Editing a nanobody against RNase P component 2

The target is RNase P component 2 from unclassified Candidatus Hadarchaeia: MRRKRRYIAFEFMGEASKREISWAINHVLHARKMEVDKTMLKLVLYDTDSRRGLLRCGHKQVNEVKAAMLSIKKIGGKEASFVILGVSGTVKAAKRKFLAPA

The starting nanobody and first template, numbered sequentially like the target, is: EVQLQESGGGLVQAGGSLRLSCAASGRTFDGFDIGWFRQAPGKEREFVAEISWSGRLTYYADSVKGRFTISRDNAKNTVYLQMNSLKPEDTAVYYCAARSDGFGPYDYWGQGTQVTVSS

Predicted structure:
């Protein structure tokens, strides 16, 4: 079976490092009991200045992963939120479309 | 590499409390998220709780939320699991485990400590 990758471009509002964002997403996916192939998950990029990043996932799991990200309202007891900027098939396209400076 | 050793298990009556410890040797914990897992005979290993590498974030399985508290003490290179209001269904071998990546596998595991809760 083909294992195609997708890159979810997002903006994050809140107080968390790249590693803490990954940690939170992982645990929300587990709590929602979603059948997500976690071997495909990787927070590829996160820039703390722009608050924008790319989350890799399997192509069949994009909607479930987006829903999990959007469901996060707090990290470490502090308010947090994600805005989905778009989805791309490659890192290069995602950077060009969604992460370039305005 | 890091070696993990659990302690603090034992026999306790329902409603009682225990505190498990997970001590590291070889290297410090300061780069690792530390999780607690448990496994009853004939059952799959299940997640109990995790504390992030910085200690800033904690996460609990629904079955233990409000009863168990995970914490870490960097000076002692140790993670604790405080277990209150214990129930017979908490009976299991408890393992601590360490990982260095939020989506990654747990690369290091302890040998486990038995917790038995009698009714």
């Amino acid at each position: 079976m083909r294992r195609k990758r997708r890159y979810i471009a997002f903006e994050f509002m809140g107080e968390a490092s790249k590693r803490e964002i990954s940690w939170a997403i992982n645990h929300v996916l587990h709590a929602r009991k979603m059948e997500v192939d976690k071997t495909m998950l990787k927070l590829v990029l996160y820039d703390t200045d722009s608050r924008r990043g790319l989350l890799r996932c399997g192509h069949k799991q994009v909607n479930e992963v987006k829903a999990a990200m959007l469901s996060i309202k707090k990290i470490g007891g502090k308010e947090a939120s994600f805005v989905i900027l778009g989805v791309s098939g490659t890192v290069k396209a995602a950077k060009r479309k969604f992460l370039a400076p305005a | 590499e890091v070696q993990l050793q659990e302690s603090g298990g034992g026999l306790v009556q329902a409603g009682g409390s225990l505190r498990l410890s997970c001590a590291a040797s070889g290297r410090t914990f300061d780069g690792f998220d530390i999780g607690w897992f448990r496994q009853a005979p004939g059952k799959e290993r299940e997640f109990v709780a995790e504390i992030s590498w910085s200690g800033r974030l904690t996460y609990y399985a629904d079955s233990v939320k409000g009863r168990f508290t995970i914490s870490r003490d960097n000076a002692k290179n140790t993670v604790y699991l405080q277990m209150n209001s214990l129930k017979p269904e908490d009976t299991a071998v408890y393992y601590c485990a360490a990982r260095s990546d939020g989506f990654g596998p747990y690369d290091y595991w302890g040998q486990g400590t038995q917790v038995t809760v009698s009714s």

Every structure here, and every gain, loss or tie, is computed rather than measured.

What happens with tryptophan in place of the nanobody's Gly31, leucine in place of Ser52 and glutamine in place of Ser100? Gly31's backbone hydrogen-bonds to target Arg19, Ser52 rests against target Trp23, and Ser100 grazes Arg19. The design ranks far lower, with no reliable placement on the target. All three side chains grow, so crowding is plausible.

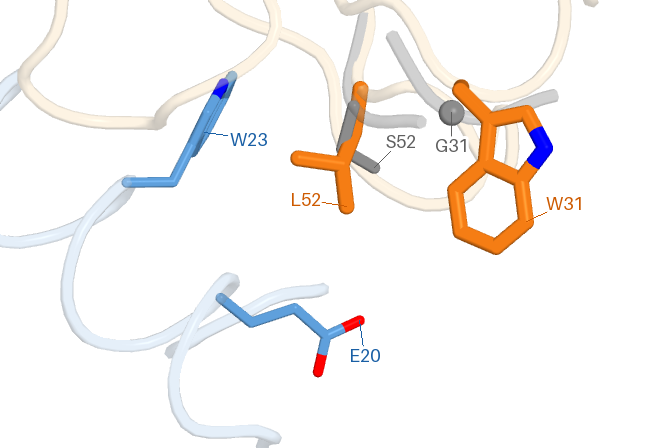
Leucine in place of Ser52 and tryptophan in place of Gly31, with target Glu20 and Trp23; old side chains are gray, new ones orange and target residues blue. Throughout, dashed lines are the polar contacts of just the one model drawn; some don't hold up in repeat predictions, and the text doesn't count them.

How about valine in place of Leu57, with glutamate in place of Ser100? Leu57, in CDR2, lies against target Glu20, Trp23 and Ile75, while Ser100 skims Arg19. This is a much poorer predicted binder, and its position is uncertain. Valine may fall short of that partly hydrophobic patch, though glutamate could also be responsible.

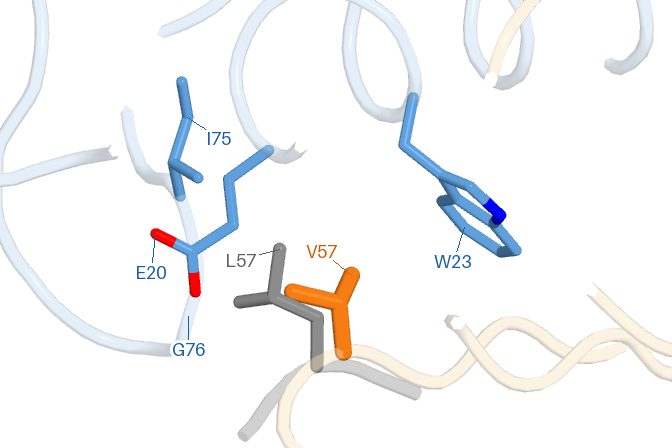
Valine in place of Leu57, with target Glu20, Trp23, Ile75 and Gly76.

Does glutamate in place of Gly31, in CDR1, alter its backbone bond to target Arg19? The design ranks about level, and the template stays. The bond survives, presumably because it needs no particular side chain.

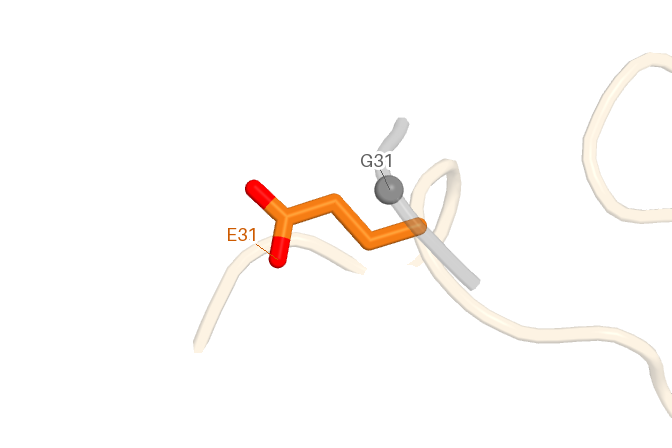
Glutamate in place of Gly31, with no target residue near enough to draw.

Can CDR2 take aspartate in place of Ser52, threonine in place of Ser54 and threonine in place of Leu57? Ser52 meets target Trp23, Ser54 brushes Glu20, and Leu57 spans both and Ile75. The ranking falls steeply, and no dependable complex emerges. Lost hydrophobic contact or a new acid near Glu20 could explain it.

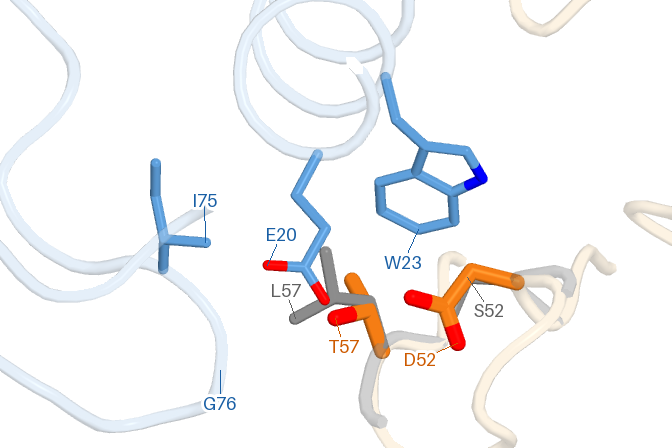
Threonine in place of Leu57 and aspartate in place of Ser52, overlaid on the template's pose, with target Glu20, Trp23, Ile75 and Gly76.

What of asparagine in place of Asp101, a CDR3 residue that only grazes target Arg19? It makes a poorer predicted binder. The faint contact remains, so contacts do not explain the drop, though the lost negative charge may have attracted the arginine.

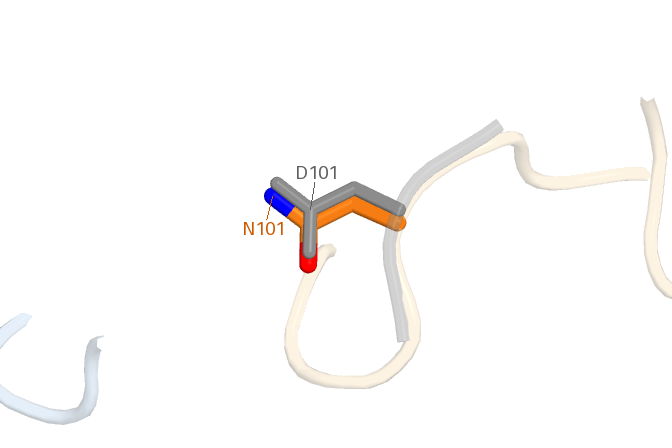
Asparagine in place of Asp101, with no target residue near enough to draw.

And valine in place of neighboring Gly102, which lightly touches target Ser22, Trp23 and Asn26? This design ranks far higher and becomes the template. Valine sits against those residues and Arg19, probably filling space along the target's helix that glycine leaves empty.

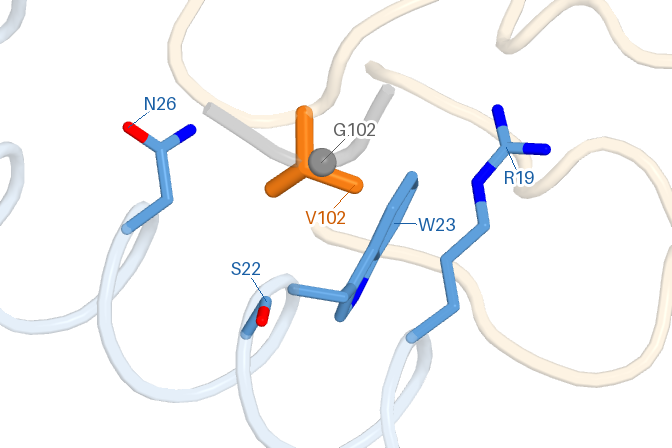
Valine in place of Gly102, with target Arg19, Ser22, Trp23 and Asn26.

What follows from serine in place of Phe29 and asparagine in place of Ser52? Phe29 has no lasting target contact, and Ser52 leans on target Trp23. The ranking hardly moves, so neither edit is kept. Ser29 stays clear and Asn52 still meets Trp23, suggesting a modest polar residue fits. Nanobody Phe47 loses target His27, and Val102 loses Arg19.

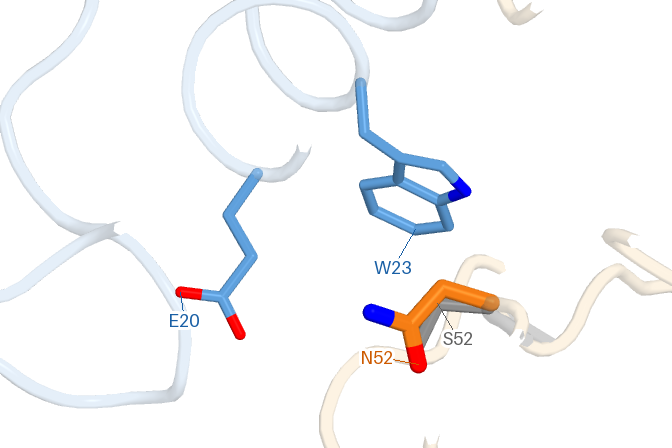
Asparagine in place of Ser52, with target Glu20 and Trp23.

Would asparagine in place of Thr58, which skims target Trp23, make a difference? Predicted binding is essentially unchanged, and the template stands. Asparagine touches just as lightly, suggesting a peripheral position, although nanobody Glu50 stops resting against Trp23.

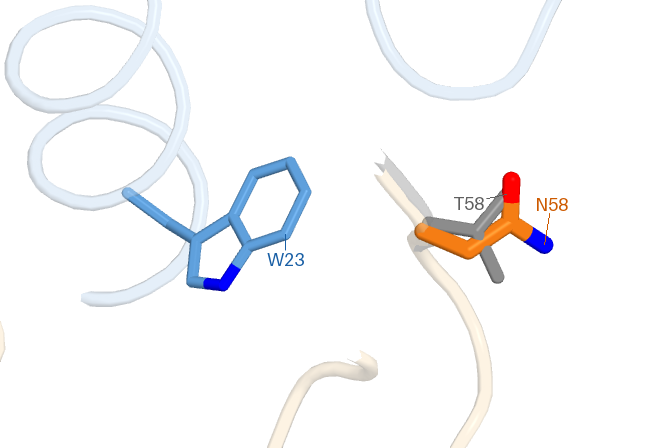
Asparagine in place of Thr58, with target Trp23.

Suppose we put aspartate in place of Glu50 and lysine in place of Leu57? Glu50 lies against target Trp23 and His27, hydrogen-bonding to the latter, and Leu57 covers Glu20, Trp23 and Ile75. The result is a far poorer predicted binder that cannot be placed reliably. Aspartate may lack reach, or lysine's charge may suit the hydrophobic patch badly.

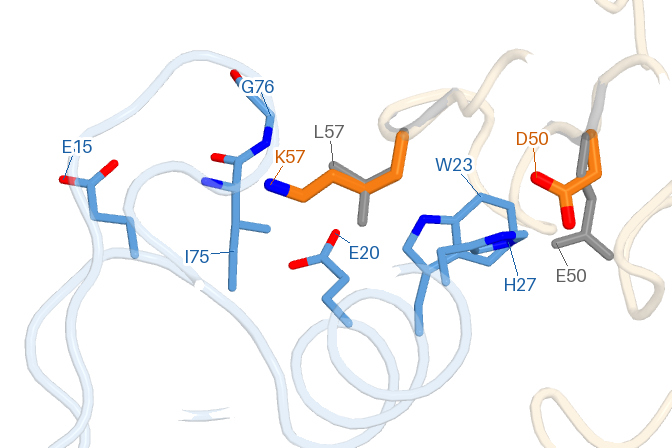
Lysine in place of Leu57 and aspartate in place of Glu50, overlaid on the template's pose, with target Glu15, Glu20, Trp23, His27, Ile75 and Gly76.

What if glutamate in place of Ser54 joins serine in place of Phe29 and asparagine in place of Thr58? Ser54 brushes target Glu20, Thr58 brushes Trp23, and Phe29 makes no steady contact. The design ranks higher, and all three edits enter the template. Glu54 hydrogen-bonds to target Ser17 and lies against Glu20 despite their like charges. The nanobody gains backbone bonds from Arg99 to target Arg19 and Val102 to target Asn26, while its Phe47 and Glu50 lose target His27. Those new bonds may help, but no single edit can be credited.

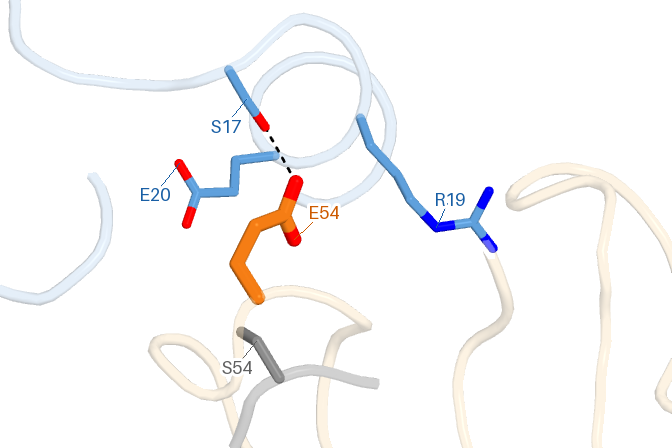
Glutamate in place of Ser54, with target Ser17, Arg19 and Glu20.

How does leucine in place of Ser52, against target Trp23, fare alone? It ranks much lower. Leucine reaches target Arg19, Glu20 and Trp23, and nanobody Glu50 trades close packing with Trp23 for a hydrogen bond. Nanobody Trp53 loses Arg19 and Glu54 stops lying against Glu20. Since asparagine seemed to fit here, leucine's nonpolar bulk probably displaces its neighbors.

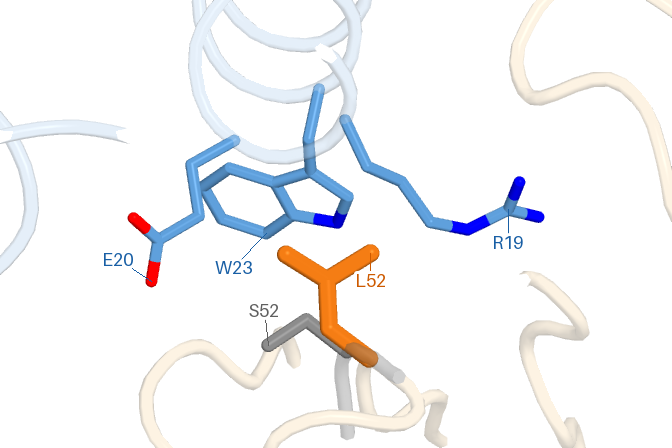
Leucine in place of Ser52, with target Arg19, Glu20 and Trp23.

What does arginine in place of Phe32 do, where the ring just grazes target Arg19? The predicted binder is poorer. Arginine also only grazes it, and nanobody Asp33 gains a hydrogen bond to target Trp23. Contacts offer little explanation; perhaps phenylalanine supports CDR1's shape.

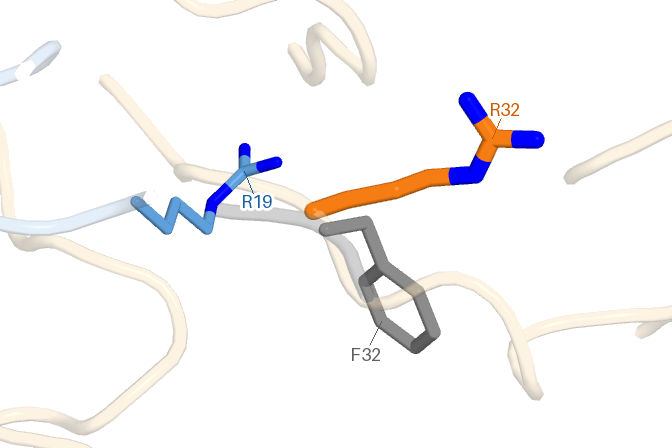
Arginine in place of Phe32, with target Arg19.

Now consider aspartate in place of Phe32, isoleucine in place of Leu57 and histidine in place of Ser100: what happens? Phe32 skims target Arg19, Ser100's backbone bonds to it, and Leu57 meets Glu20, Trp23 and Ile75. This design ranks far below the template. Asp32 loses contact, Ile57 misses Ile75, and His100 keeps the backbone bond. Nanobody Asp33 gains a bond to Trp23, but Trp53 loses Arg19, and the backbone bonds from Arg99 and Val102 disappear. These scattered losses probably add up.

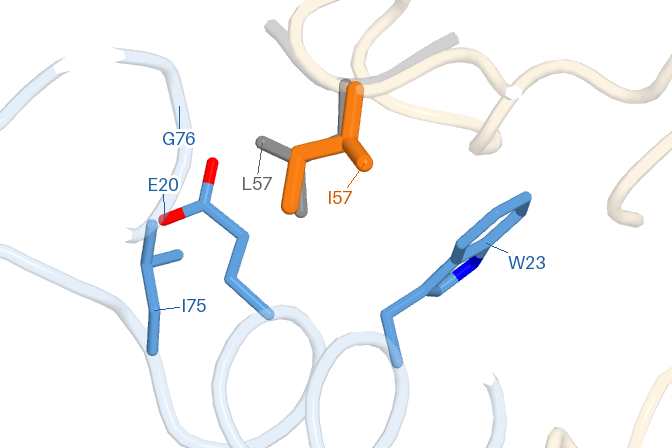
Isoleucine in place of Leu57, with target Glu20, Trp23, Ile75 and Gly76.

Where do glycine in place of Glu54 and threonine in place of Tyr59 lead? Glu54 bonds to target Ser17 and adjoins Glu20, while Tyr59 rests on target His27. Together they give a better predicted binder, our new template. Gly54 has no steady contact, and Thr59 only brushes Trp23 and His27. Relief of repulsion from Glu20 may help, as may less bulk at 59; the edits are not separated.

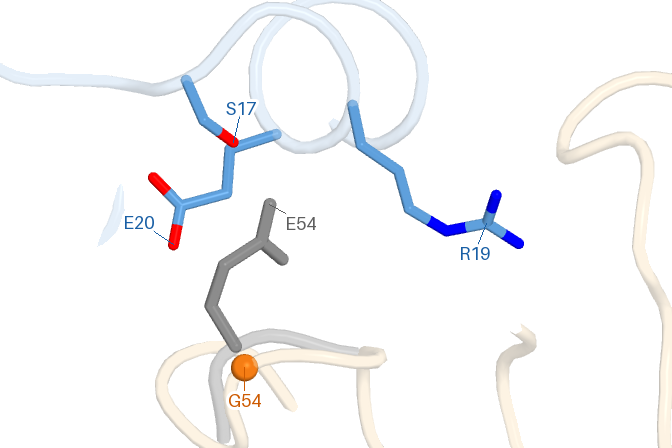
Glycine in place of Glu54, with target Ser17, Arg19 and Glu20.

Then what about leucine in place of Thr59, which lightly touches target Trp23 and His27? The design ranks lower. Leucine presses against both, yet nanobody Asp30 loses its backbone bond to target Arg19. Bulk here may tilt the nanobody, costing contact elsewhere.

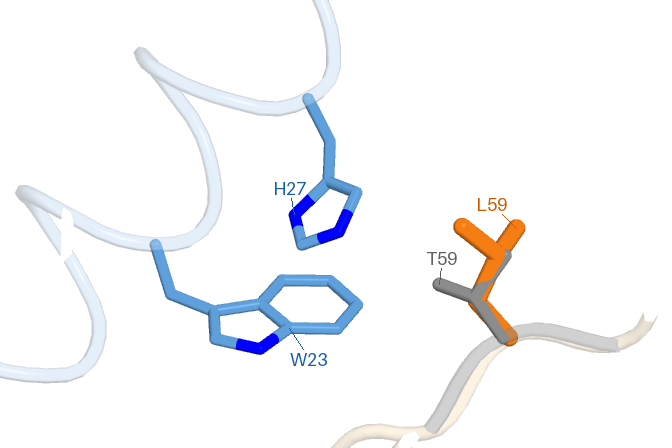
Leucine in place of Thr59, with target Trp23 and His27.

What comes of phenylalanine in place of Asp33, which forms a salt bridge with target Arg19 and touches Trp23? We get a far poorer predicted binder, with no trustworthy arrangement. The ring cannot replace the charge pairing and probably crowds the site.

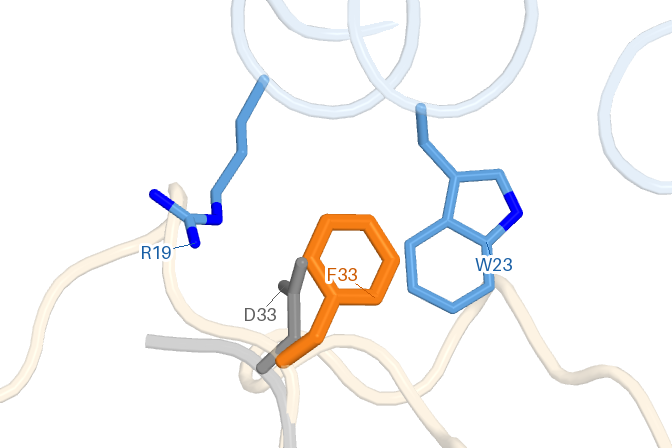
Phenylalanine in place of Asp33, overlaid on the template's pose, with target Arg19 and Trp23.

How about tyrosine in place of Ile51, which has only slight contact with target Trp23? The ranking drops sharply, and the complex is left uncertain. Contacts do not explain this; position 51 usually faces a nanobody's core, where tyrosine could distort CDR2.

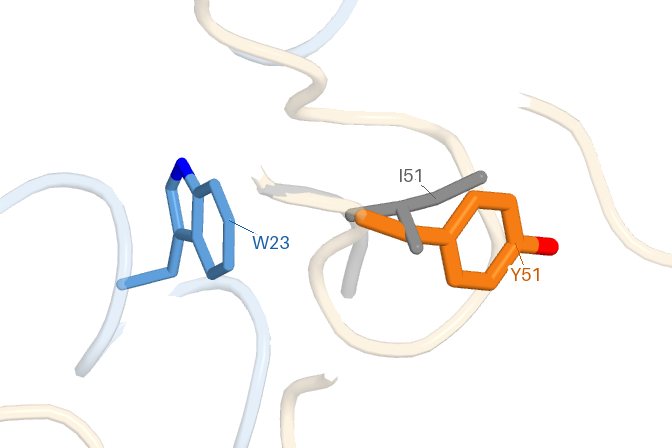
Tyrosine in place of Ile51, overlaid on the template's pose, with target Trp23.

The best design overall carries Ser29, Gly54, Asn58, Thr59 and Val102, and ranks far above the start, with a confidently predicted interface: EVQLQESGGGLVQAGGSLRLSCAASGRTSDGFDIGWFRQAPGKEREFVAEISWGGRLNTYADSVKGRFTISRDNAKNTVYLQMNSLKPEDTAVYYCAARSDVFGPYDYWGQGTQVTVSS

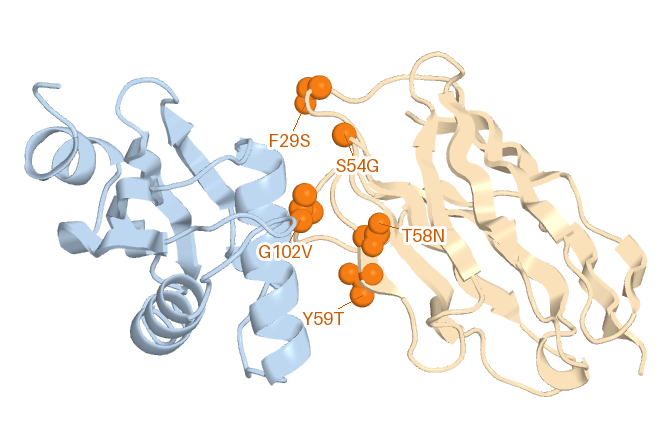
The final complex, with the target pale blue, the nanobody pale orange and side chains that differ from the start as orange spheres.

What, then, does this target want? The predictions favor a binder that embraces the helix bearing Arg19 and Trp23. Target Arg19 takes an acid at nanobody position 33, Trp53 alongside, and backbone bonds from positions 30, 31, 99 and 100. Target Trp23 is surrounded by nanobody Asp33, Glu50, Ser52, Leu57 and Val102. A compact hydrophobic side chain at 102 gives the clearest gain. Nanobody Phe103 covers target Ser22, Ile25, Asn26, Leu41 and Leu55, and Arg56 pairs with target Glu20, though neither is tested by an edit.

The predictions also favor keeping the nanobody's Phe32, Ile51 and Asp101, a small polar residue at 52, and little bulk at 54 and 59, which shrink together. Leu57 looks worth keeping, although it is never edited alone. They disfavor aromatic rings at 33 or 51 and leucine at 52 or 59, where added contact comes with losses elsewhere.